# A minibinder for Oryzihumus CheW

The binder covers a largely nonpolar surface of the purine-binding chemotaxis protein CheW from Oryzihumus, formed by short strands and neighbouring loops. It has 64 residues and meets this surface with two helices.

Target sequence: MNGTRQLSSFTVDDGLFGLDVEHVQEVIRTPRITPVPLAPPAVLGLANLRGQVVTVLDLRTRLGLEPRPGPGAVTVVVRHEGEVVGLVADAPGDVFEVDEDQQDPPPEALTGPPADLISGTCRLPDRLLLVLDVEQAVRVTAPA

Starting binder: QSYEERFMRALRRLRRKIQEAYRGLREKREEEGLSEEEIEEILNDIIEILAREEFEEFEEELEQ

Backbone model:
Amino acid sequence: MNGTRQLSSFTVDDGLFGLDVEHVQEVIRTPRITPVPLAPPAVLGLANLRGQVVTVLDLRTRLGLEPRPGPGAVTVVVRHEGEVVGLVADAPGDVFEVDEDQQDPPPEALTGPPADLISGTCRLPDRLLLVLDVEQAVRVTAPA
Amino acid sequence: QSYEERFMRALRRLRRKIQEAYRGLREKREEEGLSEEEIEEILNDIIEILAREEFEEFEEELEQ
Repeated sequence: MNGTRQLSSFTVDDGLFGLDVEHVQEVIRTPRITPVPLAPPAVLGLANLRGQVVTVLDLRTRLGLEPRPGPGAVTVVVRHEGEVVGLVADAPGDVFEVDEDQQDPPPEALTGPPADLISGTCRLPDRLLLVLDVEQAVRVTAPA
Repeated sequence: QSYEERFMRALRRLRRKIQEAYRGLREKREEEGLSEEEIEEILNDIIEILAREEFEEFEEELEQ
């Protein structure tokens, strides 16, 4: 039996991204975000999720993409190593179940900020899904 | 330490302070009968106040 993997997906621009479902607490409509002074560009601020206060990051900015007016429509609430962080994306996607045969390393042509965030790819029938490195995705630090 | 690493430390301190304030607010809700809407509004105000205070201190650290 091949190992299978479930990925919660979401989009930013034309790109389809995913995280293992075990790291995704929920996907919600982007909540009210309270800006934090002196924040790095990717940090949108803090959100109150039923009393759980989470840092909210702009995945577009983390990926090095051009800014857009207003936050993306959805927030992927990610849990990793005791931390909970919101990643803002443009739209929610499906949950995909993928086999090892569909999984590849990150594209070698990928350079710059996206290269630090992508841990692999998954071949779907009609497109590629880029797998986020959850540890890197939840950090505010810009790639070196 | 990088700017981002120092920012994240300040942000973690802020989140801790907010969580403590929220716990106190929940106790007050039971005593005074505050609605969920009132609690949400108060917590958002607390977040703004504490964020300002925490990052005034952070700004001073950067000037050292």

All structures and outcomes here come from computational predictions of the interface, not from measurements. Each round modifies the baseline, the best design so far.

## Helix 1 and the target's N48

Round 1 makes F7L, and the binder is predicted to be looser than the baseline. In helix 1, F7 rests against target V36, L38, A39, P40 and V43. The variant has no reliable pose, so its contacts are unknown, but leucine may be too small to cover this nonpolar loop.

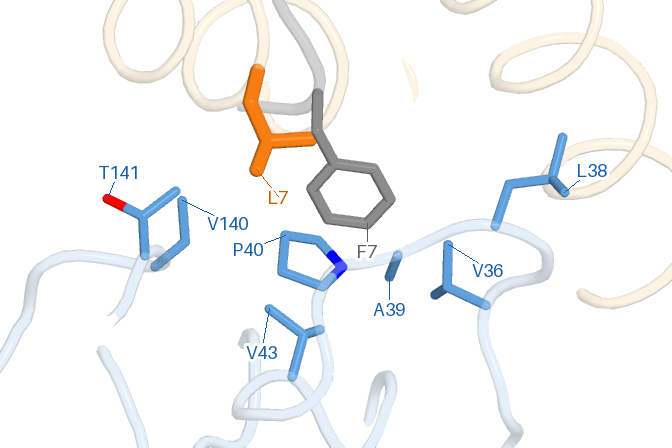
F7L near target V36, L38, A39, P40 and V43, with the old side chain gray, the new one orange and target residues blue. Here and below, any dashes link polar atoms that lie close in one sampled model; the text counts only contacts that most of the models share.

In round 2, the complex bearing R15A is predicted to be about as tight as the baseline. Binder R15 hydrogen-bonds to the backbone of target V53 and forms a salt bridge with target E83, whereas alanine only grazes V53. Binder Q19 takes up a bond to that backbone, which may compensate.

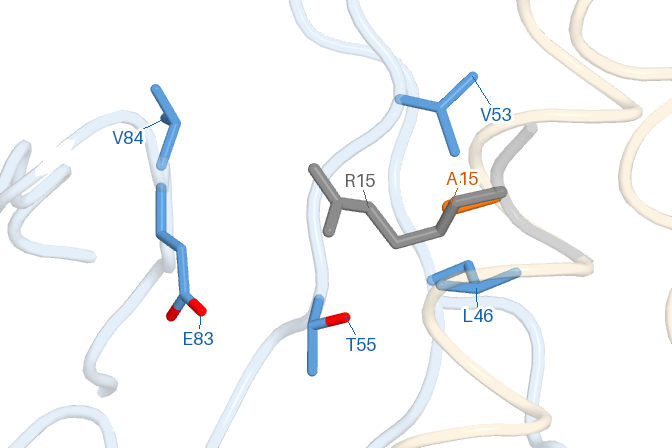
R15A near target V53 and E83.

Round 3 introduces E40G into helix 2, with no net change in predicted binding. Glycine gives up the hydrogen bond to target N48, which therefore seems to contribute little.

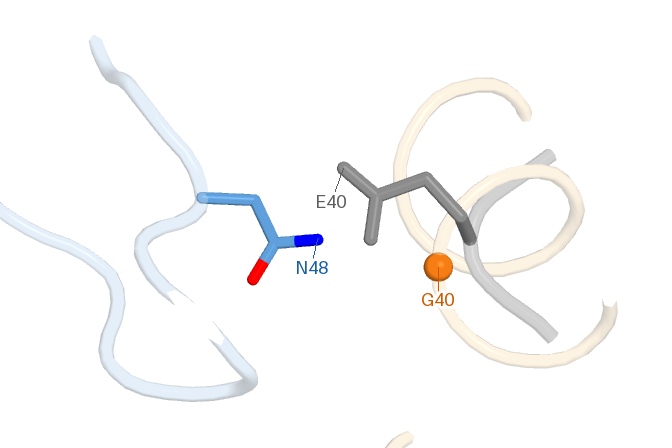
E40G beside target N48.

With L11M in round 4, the binder is expected to be on par with the baseline. Flexible methionine keeps leucine's contacts with target L46 and T55 and reaches V36, while binder E4 loses target T141.

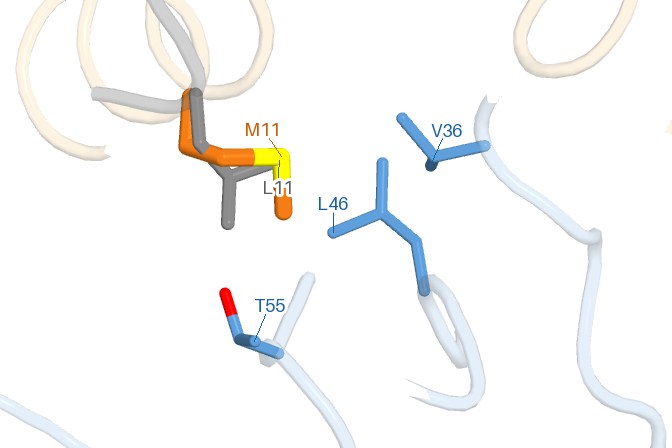
L11M near target V36, L46 and T55.

In round 5, the complex bearing L11F is modelled as looser than the baseline. The ring adds target V36 and V140 to leucine's contacts, but binder F7 loses target V43. The extra bulk may disturb neighbouring packing in this setting.

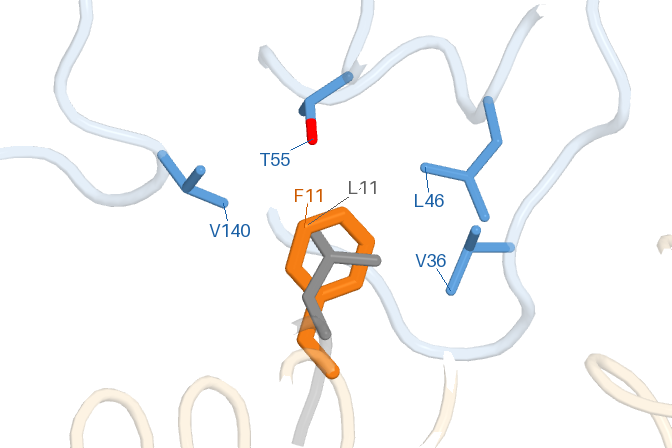
L11F near target V36, L46, T55 and V140.

Round 6 introduces R15Y, leaving predicted binding about the same. Tyrosine trades arginine's polar contacts for packing on target L46 and hydrogen bonds to target T55, including its backbone. Binder F7 and L11 lose contacts, possibly offsetting this.

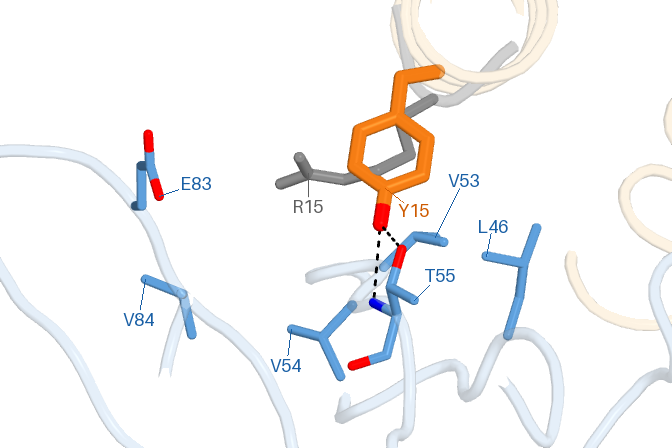
R15Y near target L46, V53, T55 and E83.

## Contacts along both helices

With R15F and E48L in round 7, the binder is predicted to be looser than the baseline. The substitutions remove R15's polar contacts and a helix 2 charge that only brushes target T34. No dependable pose emerges, and neither can be singled out.

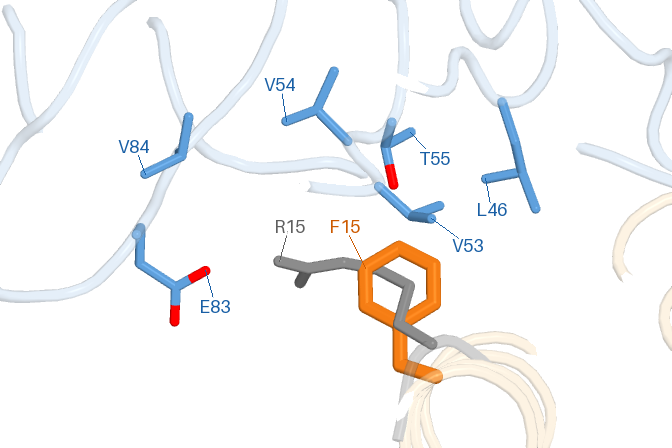
R15F near target L46, V53, T55 and E83.

In round 8, the complex bearing E40Q and E59H is computed to be comparable to the baseline. Glutamine keeps the hydrogen bond to target N48, touches R50 and bonds to the G51 backbone. Histidine rests on target L38 as glutamate does, so neither negative charge appears essential.

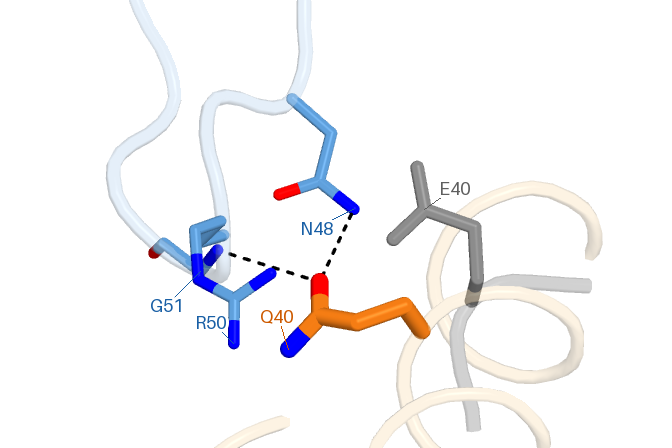
E40Q near target N48, R50 and G51.

Round 9 introduces A51D and F55R, producing a predicted loss in binding. In helix 2, A51 skims target P37, and F55 lies against target V36 and P37. The variant's pose is uncertain, but charges plausibly suit this nonpolar stretch poorly. The starting design remains the baseline.

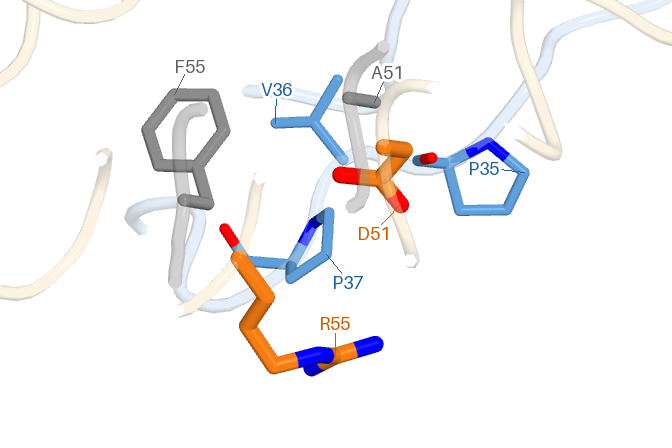
F55R and A51D, laid onto the earlier design's pose, near target P35, V36 and P37.

With L43R in round 10, the binder is predicted to be far tighter than the baseline. Leucine touches target N48, and arginine extends from there to G51. Binder I47 also gains target N48, and binder Y22 gains target V53. A long side chain with a polar tip may suit this polar turn, although no new hydrogen bond or salt bridge explains the gain. L43R is carried forward.

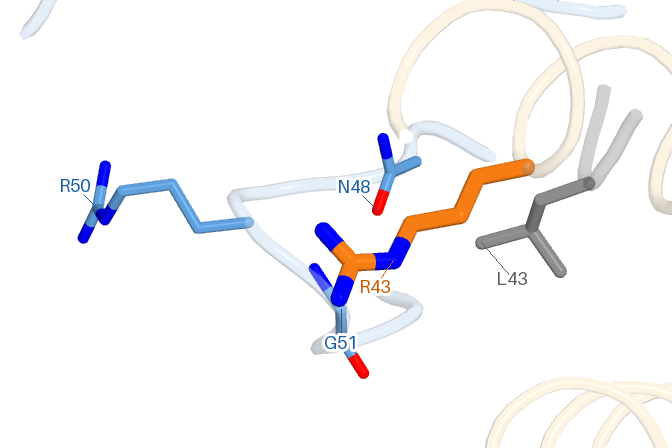
L43R near target N48, R50 and G51.

## The target's L46 and V53

In round 11, the complex bearing R15V and Y22T is modelled as far looser than the baseline. In that baseline, R15 leans on target L46, and Y22 covers target N48, G51 and V53. Valine scarcely reaches L46 or V53, and threonine makes no lasting contact. Both are short and β-branched, which helices disfavor. The earlier tolerance of alanine at position 15 casts suspicion on Y22T, but neither substitution is tested alone.

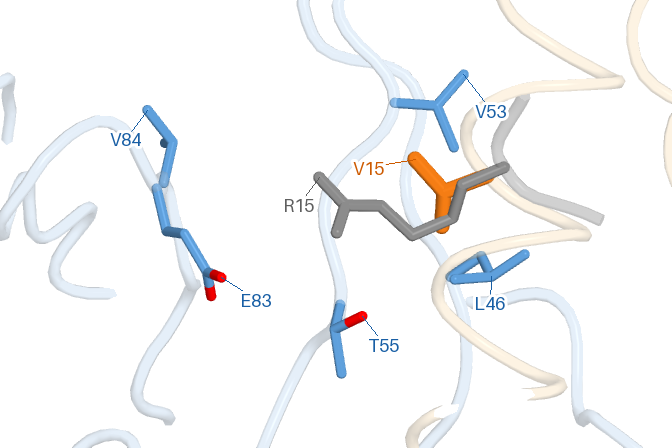
R15V near target L46 and V53.

Round 12 introduces L11F and R15L, producing a predicted gain in binding. Phenylalanine extends position 11 from target L46 to V36, T55 and V140, while leucine at position 15 keeps L46 and adds V53. Together they plausibly form a continuous nonpolar face. Since L11F fares worse in round 5, its value seems to depend on context, perhaps L15 or R43. Both substitutions join the baseline.

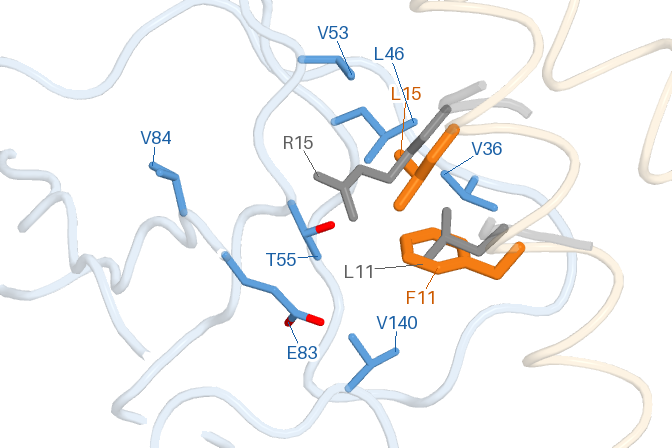
L11F and R15L near target V36, L46, V53, T55 and V140.

## The target's R32–P37 loop and adjoining strand

With A51V in round 13, the binder is expected to match the baseline. Alanine hardly meets target P37, whereas valine settles against target V36. That contact alone is apparently insufficient, and the substitution is not kept.

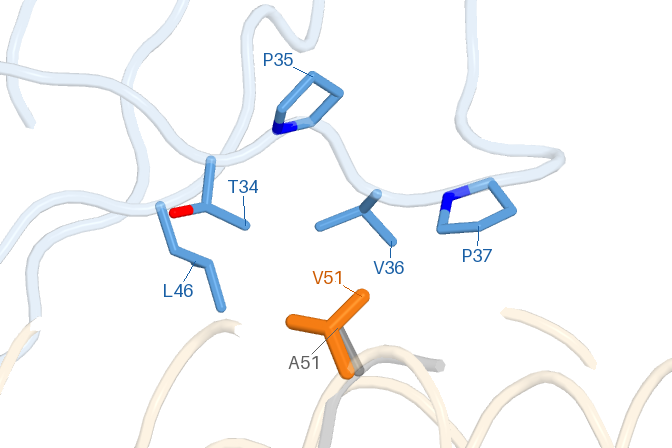
A51V near target V36 and P37.

In round 14, the complex bearing L15Y and N44R is predicted to be far looser than the baseline. Tyrosine keeps target V53 and bonds to its backbone, but gives up leucine's contact with target L46. Binder N44 touches target R32, so arginine there brings positive charges together, and binder E41 loses its salt bridge to R32. Repulsion is a plausible cause, though the two effects cannot be separated.

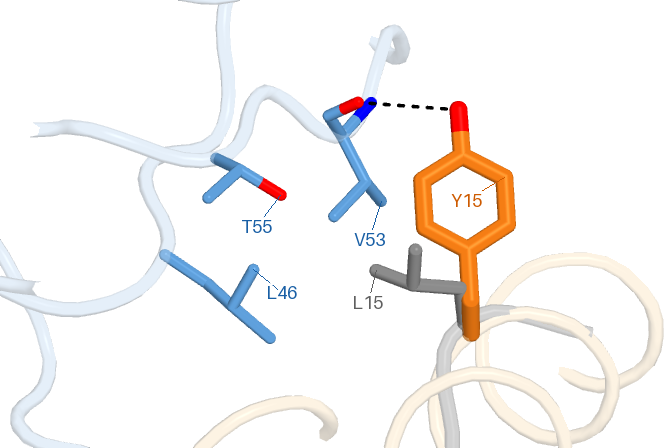
L15Y near target L46, V53 and T55.

Round 15 introduces A51V and F55M, producing a predicted gain in binding. Valine again reaches target V36, and methionine keeps phenylalanine's contacts with target V36 and P37. Because A51V alone is neutral on this baseline, F55M makes the difference, by itself or in concert with valine. Its flexible chain may fit better beside V51. Both are carried forward.

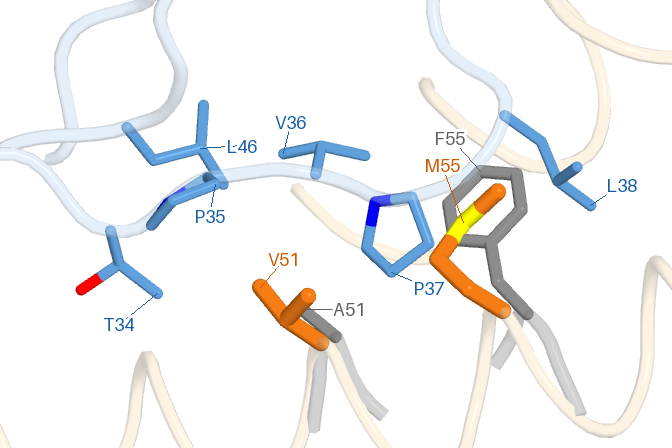
F55M and A51V near target V36, P37 and L38.

## The target's T141 and N48

With E4D and E40M in round 16, the binder is computed to be on par with the baseline. The shorter aspartate still touches target T141 but loses glutamate's hydrogen bond to it, and methionine gives up the bond to target N48. New bonds from binder Q19 to the backbone of target G51 and V53 may compensate. The baseline stands.

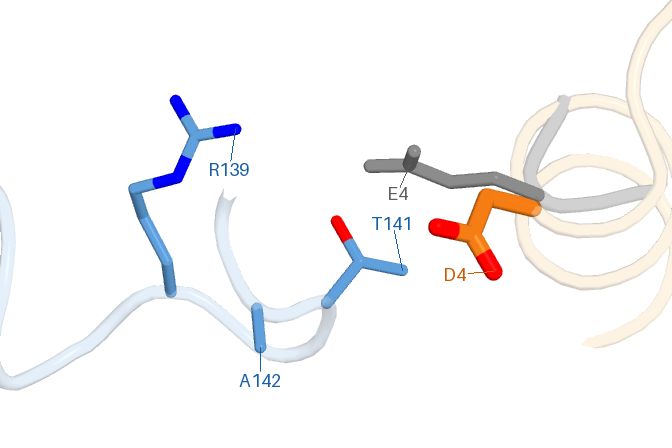
E4D near target R139, T141 and A142.

## The interface as a whole

The best design comes from round 15 and carries L11F, R15L, L43R, A51V and F55M. Its modelled interface is confident, and it is predicted to bind far more tightly than the start.

Final binder: QSYEERFMRAFRRLLRKIQEAYRGLREKREEEGLSEEEIEEIRNDIIEILVREEMEEFEEELEQ

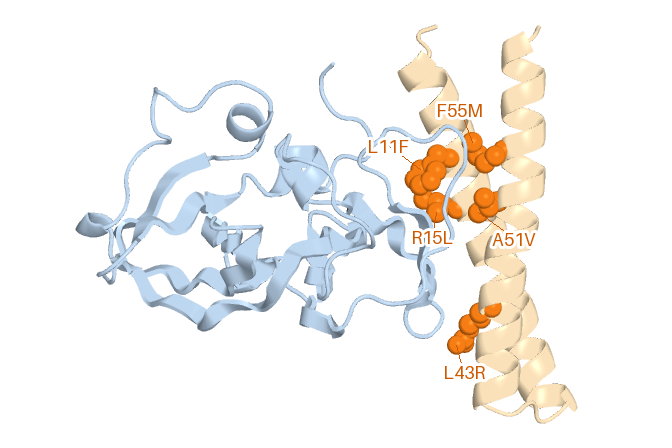
The final complex, with the target pale blue, the binder pale orange and side chains that differ from the start as orange spheres.

The predictions favor a nonpolar face on helix 1: binder F7 over target L38–P40, and F11 paired with L15 across target V36, L46, V53, T55 and V140. Binder Y22, beside target G51 and V53, is probably worth keeping large. On helix 2, they favor arginine at position 43 against target N48 and G51, and nonpolar V51 with M55 against target V36 and P37. The hydrogen bonds from binder positions 4 and 40 appear dispensable.

The predictions disfavor shrinking binder F7 to leucine, or introducing F11 alone into the starting design. On the evidence of paired substitutions, they also argue against short side chains at binder positions 15 and 22 together, charges at 51 and 55, and a positive charge at 44 facing target R32.